Mutating a nanobody against a halobacterial acylphosphatase

The target is acylphosphatase from Halobacteria, with the sequence: MSDSSRTRAHVYVSGHVQGVYYRATTRDTARDLGVDGWVKNLSDGRVEAVFEGPRDDVESMVQWCHDGSPMASVDDVDVTYEDPKGETGFRVER

The starting nanobody, numbered sequentially along its chain, is: EVQLVESGGGLVQPGGSLRLSCAASGFHFHVFRMSWVRQAPGKGLEWVADISHGGNKKYYVDSVKGRFTISRDNAKKSLYLQMNSLRAEDTAVYYCARVVFDEGRRPYYDHRGQGTLVTVSS

The predicted pose of the binder on its target:
């Protein structure tokens, strides 16, 4: 499979995933892989993220989410693929 | 061009030890959960151990708990299995496998190496 086209994954992560550095670790890993997008905590306890970039790198970030940060306990990762929206850089959102 | 190459298998007596290695290339090794799985003669694949991408979460099938230790070195893109107190029932081809999670929630191994044979015999 070629990874020449941009892919966008929209992700919701459930479990013990807030207050465990999940967002910061997601940002650092995404930047390491050169993946654009954002990550934020939701009021219902989930983490929401968007990953945009080459398909293989985006899929690697989705796989990363299943283990997450060292202290996280991930119950589920819900992924939807969307058309790219021109994300640049990776940030933690409010 | 995902590649996984296992090594370190051999013939050992019961109670002995072996250390298996797996060299990974062609993917972002440090972000994937990895497994050791094994296949005894005439049997299906049996899960042995998992390790999280960072190496901090380790899981074992009950039959090897306390005897086997999974570990990884992300800088060297390497996965290891230290096998102590080996028993005849540990005889199998051992495979290094990359774990993937699909939309269907059931994890599976999308790549594994050629395997390394461990024979435990007196």
């Amino acid at each position: 499979m070629s990874d020449s086209s941009r892919t966008r994954a929209h992700v919701y992560v459930s479990g013990h995933v807030q207050g465990v550095y999940y967002r910061a670790t997601t940002r650092d890993t995404a930047r390491d892989l050169g993946v654009d997008g954002w990550v934020k905590n939701l009021s219902d306890g989930r983490v929401e993220a968007v990953f945009e970039g080459p398909r293989d790198d985006v899929e690697s970030m989705v796989q990363w989410c299943h283990d997450g940060s060292p202290m996280a306990s991930v119950d589920d990762v819900d992924v939807t693929y969307e058309d790219p929206k021109g994300e640049t850089g990776f940030r933690v959102e409010r | 061009e995902v590649q996984l190459v296992e090594s370190g298998g051999g013939l050992v007596q019961p109670g002995g030890s072996l250390r298996l290695s797996c060299a990974a290339s062609g993917f972002h090794f440090h972000v994937f959960r990895m497994s050791w799985v094994r296949q005894a003669p005439g049997k299906g694949l049996e899960w042995v151990a998992d390790i999280s991408h960072g190496g901090n979460k380790k899981y074992y099938v009950d039959s090897v708990k306390g005897r086997f230790t999974i570990s990884r070195d992300n800088a060297k893109k390497s996965l290891y299995l230290q096998m102590n107190s080996l028993r005849a029932e540990d005889t199998a081809v051992y495979y290094c496998a990359r774990v993937v999670f699909d939309e269907g929630r059931r994890p599976y191994y999308d790549h594994r190496g050629q395997g390394t044979l461990v024979t435990v015999s007196s």

Every structure and binding outcome described here is a computed prediction, not a measurement.

The first step combines two nanobody mutations, V31P and S52A. V31 in CDR1 rests against the target's L33, S60 and W64, and S52 in CDR2 against its D67. For this binder, the pair is predicted to hinder binding severely, so the starting design remains the running best. No reliable binding pose emerges. Proline may distort CDR1, but the two effects cannot be separated here.

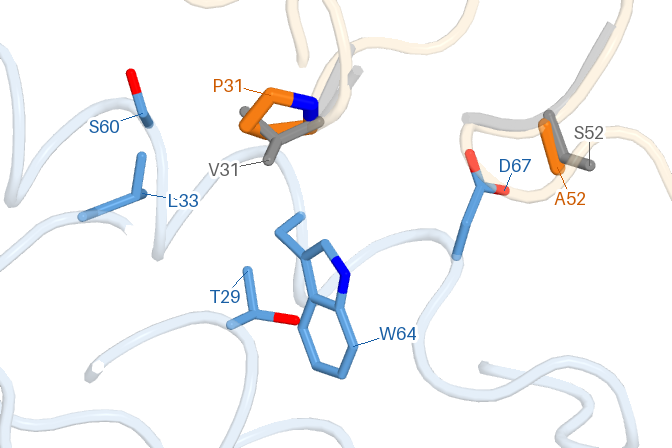
V31P and S52A are shown with old side chains in gray, new ones in orange, and target residues T29, L33, S60, W64 and D67 in blue. These views use one predicted model apiece and draw its polar contacts as dashes; the text follows the consensus of the predictions, so the two can differ.

Next, H30Q replaces a CDR1 histidine that hydrogen-bonds to the target's D32. Introducing it is expected to leave binding about the same, and it is not kept. Q30 only grazes D32 and L33, which suggests that the lost hydrogen bond contributes little.

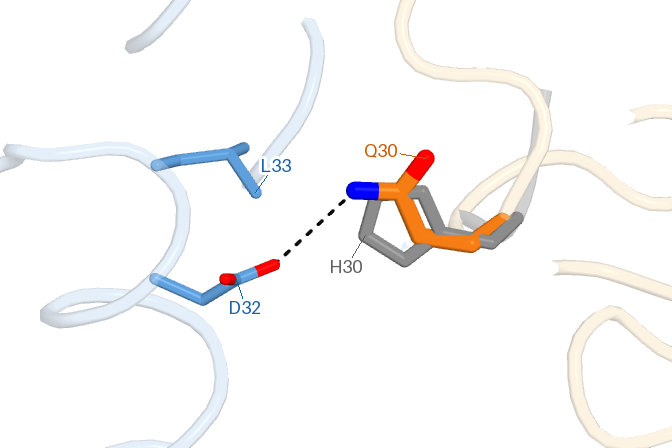
H30Q is shown beside target residues D32 and L33.

H53N alters CDR2, where H53 lies against the target's W64 and D67. It hydrogen-bonds to W64, to the backbone of G68 and, through its own backbone, to D67. Relative to the running best, H53N seems to favor complex formation in the prediction, and it is carried forward. N53 keeps these contacts except the hydrogen bond to W64, and the binder's N56 loses its bond to the backbone of target P70. The contacts do not explain the gain, though a smaller polar side chain may fit more easily.

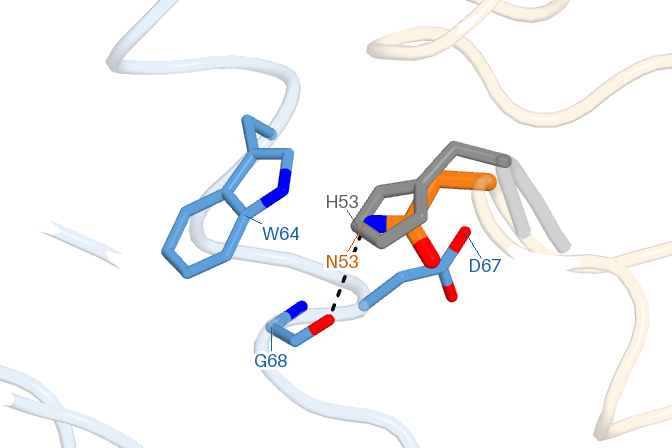
H53N is shown with target residues W64, D67 and G68.

N53I then replaces that asparagine, which touches the target's W64, D67 and G68. The mutation compromises predicted affinity, so N53 stays. Isoleucine still meets W64 and D67, but its side chain cannot hydrogen-bond to the G68 backbone, and contacts shift elsewhere in the interface. This position probably benefits from a hydrogen-bond donor, which both histidine and asparagine offer.

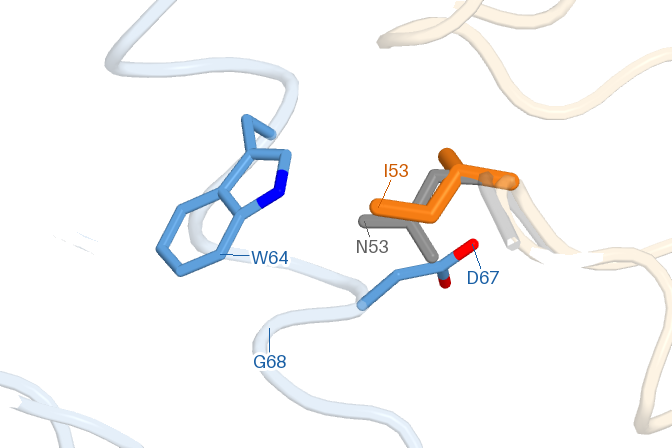
N53I is shown with target residues W64, D67 and G68.

N53D puts an acid of nearly the same shape where asparagine meets those target residues. In this variant, the modelled bond with the target is far weaker than in the running best, and the mutation is dropped. D53 hydrogen-bonds to W64 but loses the link to G68 and brings a negative charge close to D67. Repulsion likely explains why it fares worse than isoleucine.

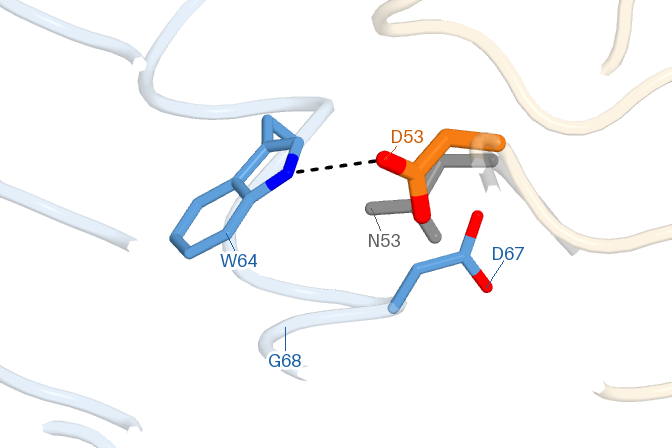
N53D is shown with target residues W64, D67 and G68.

The following step pairs V31Q with N53W. V31 touches the target's L33, S60 and W64, while N53 touches W64, D67 and G68. In the computation, the pair appears to compromise binding greatly, and it is discarded. The variant has no dependable placement on the target. Larger side chains could crowd W64, though neither mutation can be blamed alone.

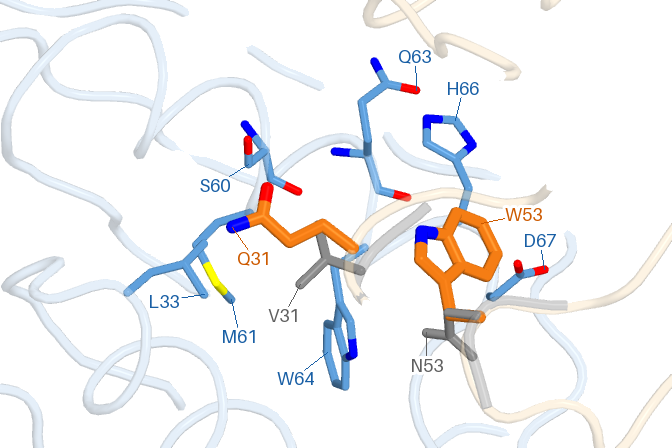
The V31Q and N53W variant is overlaid on the earlier design's pose, with target residues including L33, S60, W64 and D67.

N56S and R105N come next. In the running best, N56 in CDR2 leans on the target's P70, and R105 in CDR3 has no stable contact, although it paired with target D76 in the starting design. For this binder, the mutations are predicted to help binding greatly, and both are kept. S56 still touches P70. N105 settles against the target's H66 and D76, hydrogen-bonding to D76 and the backbone of V77, while the binder's V100 regains contact with target Q63. A short amide may suit this strand better than a long, flexible arginine, but N56S could share the credit.

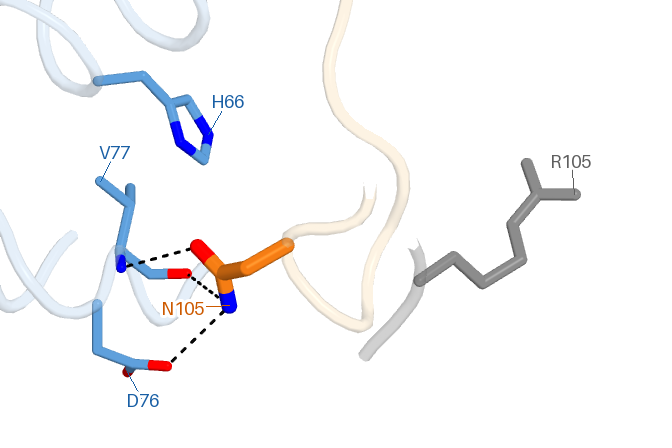
R105N is shown with the old binder overlaid on the new pose, beside target residues H66, D76 and V77.

F32V changes a CDR1 ring that lies against the target's S60 and Q63. Introducing it is expected to lower binding sharply, so F32 stays. V32 makes no lasting contact with the target. Valine is also hydrophobic, but it is probably too short to reach the helix that the ring covers.

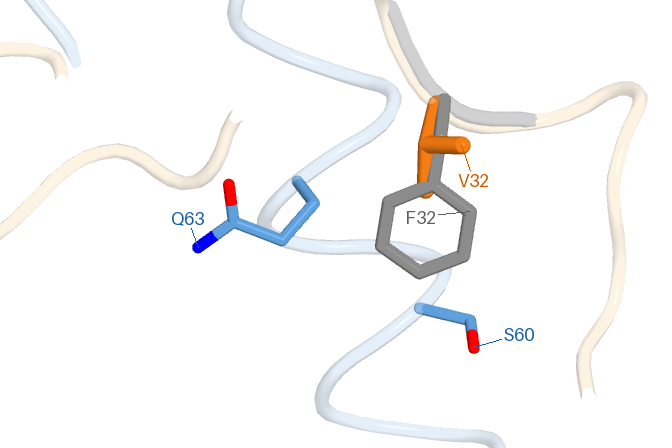
F32V is shown with target residues S60 and Q63.

In CDR3, F101S replaces a residue that rests on the target's H66 and hydrogen-bonds through its backbone to Q63. Relative to the running best, F101S seems to strongly disfavor complex formation in the model, and it is set aside. S101 keeps both interactions, but the binder's R33 and S52 no longer nestle against target D67, nor S56 against P70. The large ring may help seat the neighboring loops.

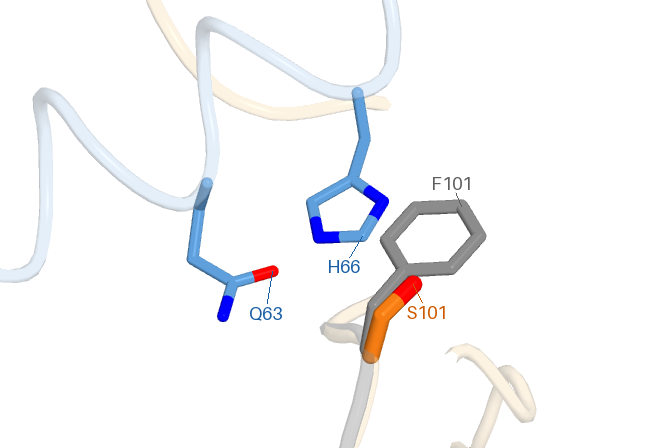
F101S is shown with target residues Q63 and H66.

F101L tries leucine in place of the same ring, beside the target's Q63 and H66. The mutation compromises predicted affinity, less severely than serine, and is not kept. The local contacts again survive, while the binder's K57 loses hydrogen bonds to the backbone of target D67 and S69. Leucine plausibly supplies some of the ring's bulk without its flat face.

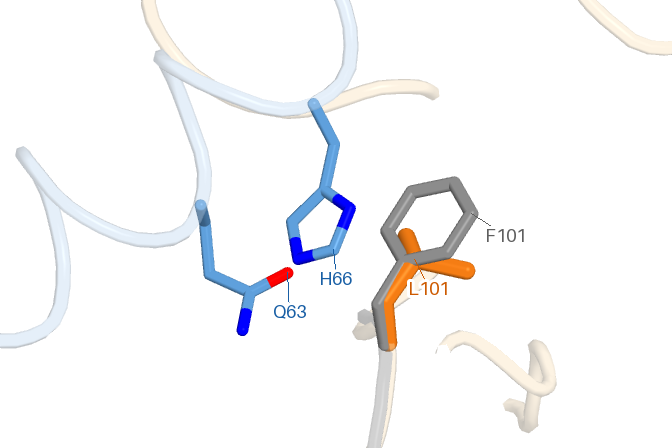
F101L is shown with target residues Q63 and H66.

Back in CDR1, H28K is combined with V31H. H28 touches the target's L33 and hydrogen-bonds to D57, and V31 sits against L33, S60 and W64. In this variant, the computed bond with the target is far weaker than in the running best, and neither mutation is retained. K28 keeps L33 but loses D57. H31 reaches the target's T29 and adds hydrogen bonds with S60 and the W64 backbone, yet the binder's H30 loses its bond to D32, and N53 its bond to G68. The larger residue at 31 may displace its neighbors, though losing D57 could also matter.

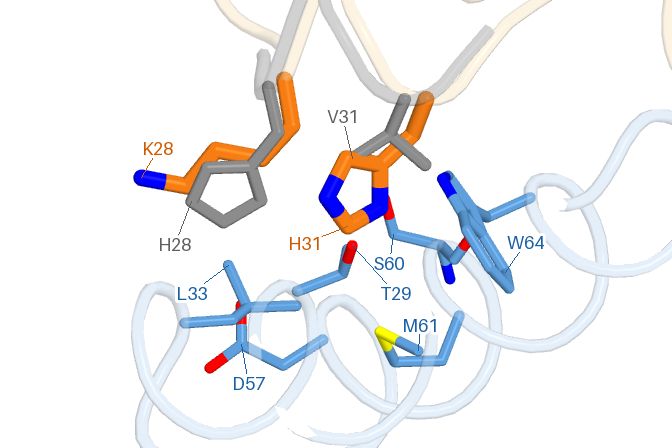
H28K and V31H are shown with target residues T29, L33, D57, S60, M61 and W64.

S52G removes the small CDR2 side chain that touches the target's D67. In the prediction it appears to be neutral, and S52 stays. G52 only brushes D67, and the binder's S56 slips away from target P70, so neither contact seems essential.

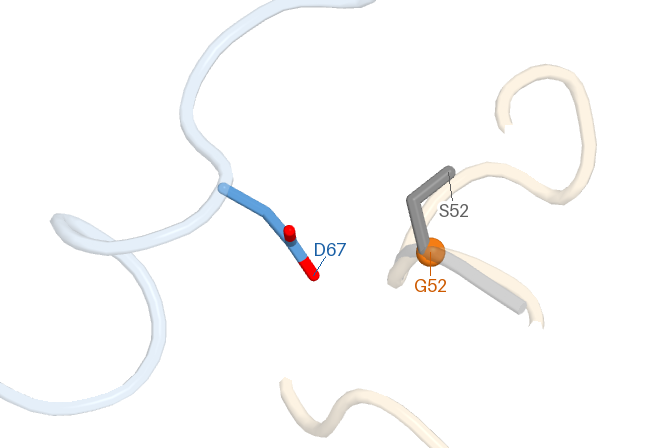
S52G is shown with target residue D67.

Another step joins V31A with G54S. V31 contacts the target's L33, S60 and W64, whereas G54 in CDR2 has no consistent partner. For this binder, the pair is predicted to help binding, and the variant becomes the running best. A31 touches S60 and forms a backbone-to-backbone hydrogen bond with W64, while S54 just skims target P70. The binder's H28 gains contact with S60, and K57 loses its bonds to the backbone of D67 and S69. Alanine may let CDR1 sit closer to the helix, but neither mutation is tested alone.

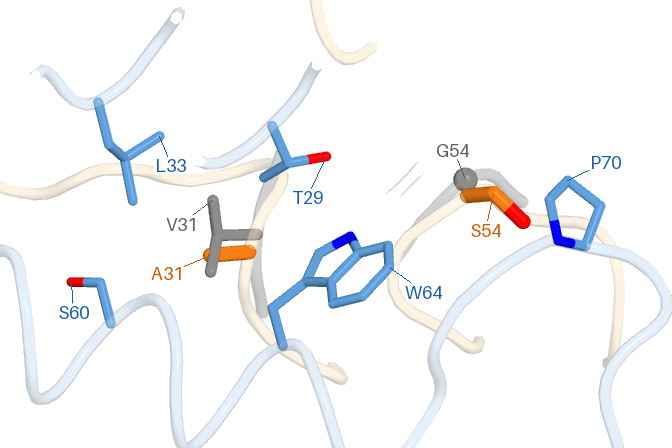
V31A and G54S are shown with target residues T29, L33, S60, W64 and P70.

S52N puts an amide in place of the serine resting on the target's D67. Introducing it is expected to leave binding essentially intact, and the running best is unchanged. N52 touches D67 much as serine does, suggesting there is room to spare.

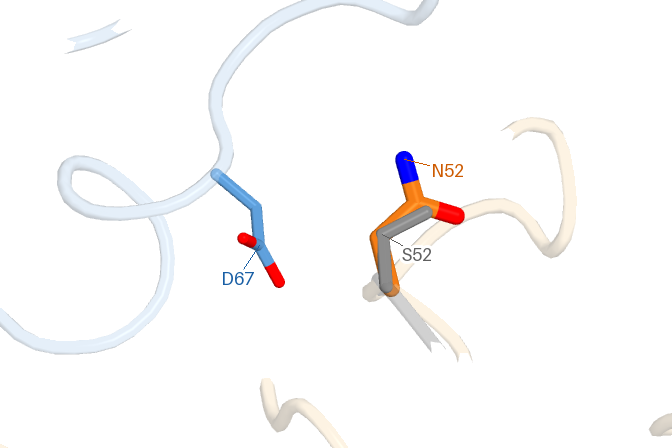
S52N is shown with target residue D67.

S52Q offers a longer amide at the same contact with target D67. Relative to the running best, it seems to leave modelled complex formation unaffected, and it is not adopted. Q52 adds a hydrogen bond to D67, and the binder's K57 gains one to target S73. Such bonds may only repay the cost of displacing water from the polar groups.

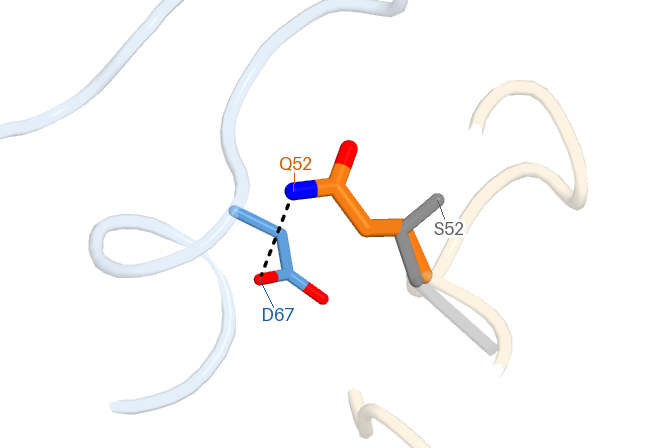
S52Q is shown with target residue D67.

K57W and F101Q are then tried together. K57 in CDR2 hydrogen-bonds to the backbone of the target's A72, and F101 contacts Q63 and H66. The double mutation compromises predicted affinity and is dropped. W57 loses the A72 bond and makes only glancing contact with D67, while Q101 keeps the contacts with Q63 and H66. The missing bond, the missing phenyl ring or both could be responsible.

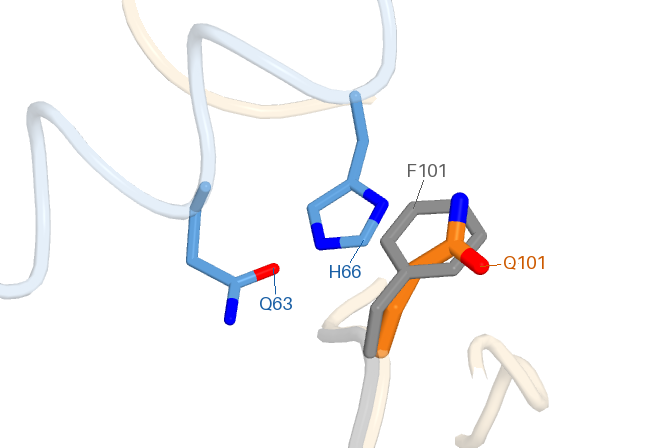
F101Q is shown with target residues Q63 and H66.

A31Y places a large ring where alanine touches the target's S60 and bonds to the W64 backbone. In this variant, predicted binding is weaker than in the running best, so A31 stays. Y31 keeps the backbone bond, spreads over the target's T29, L33, S60, M61 and W64, and hydrogen-bonds to the T29 backbone. However, the binder's H28 loses contact with S60, and H30 and N105 lose hydrogen bonds to D32 and H66, respectively. Tyrosine seems to gain local contacts at the expense of the overall fit.

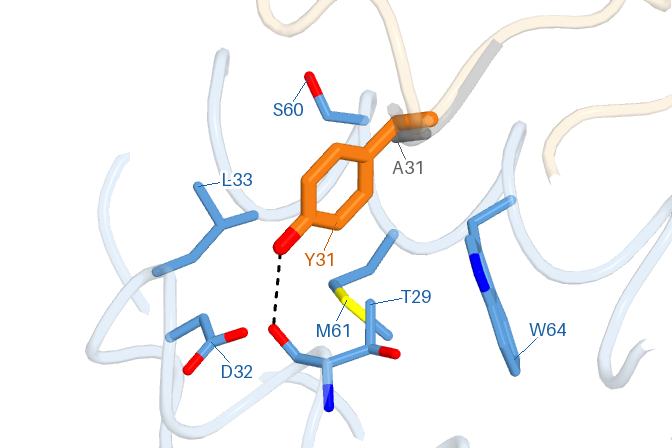
A31Y is shown with target residues T29, D32, L33, S60, M61 and W64.

R33E reverses the charge of a CDR1 arginine that lies against the target's D67 and forms a salt bridge with it. In the computation it appears to compromise binding severely, and R33 is retained. No trustworthy pose is found, probably because attraction to D67 has become repulsion.

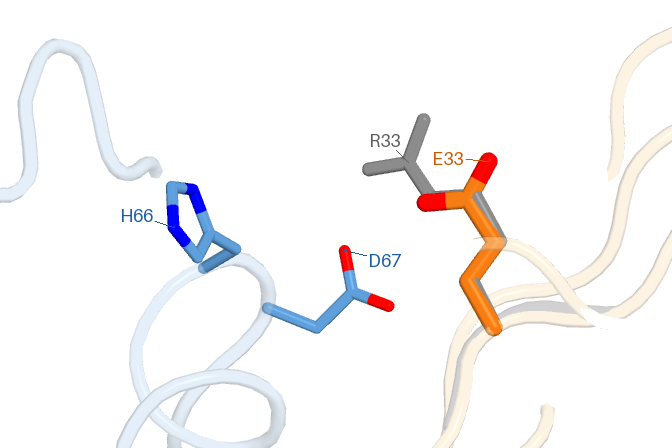
The R33E variant is overlaid on the earlier design's pose, with target residues H66 and D67.

The best design overall carries V31A, H53N, G54S, N56S and R105N, and is predicted to bind far better than the start. Its sequence is: EVQLVESGGGLVQPGGSLRLSCAASGFHFHAFRMSWVRQAPGKGLEWVADISNSGSKKYYVDSVKGRFTISRDNAKKSLYLQMNSLRAEDTAVYYCARVVFDEGNRPYYDHRGQGTLVTVSS

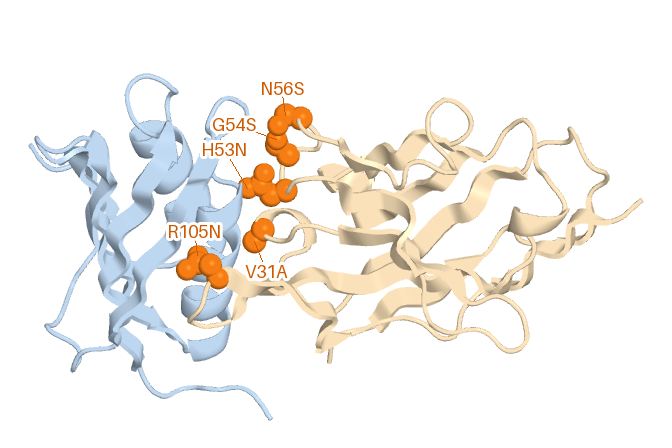
The final complex shows the target in pale blue and the binder in pale orange, with side chains that differ from the start as orange spheres.

The predictions favor a binder that fits closely along the target's helical stretch from S60 to D67. They favor aromatic rings at binder positions 32 and 101, a positive R33 facing D67, and a compact, neutral hydrogen-bond donor at 53 for the G68 backbone. A small residue at 31 and an asparagine at 105, reaching the target's H66, D76 and V77, also look favorable, although each arrives with a second mutation. Position 52 accepts glycine and several neutral polar residues, and position 30 accepts glutamine.

The predictions disfavor negative charge near the target's D67, bulk at binder position 31, and loss of either ring. Added contacts do not by themselves improve predicted binding, especially when they come at the cost of others across the interface.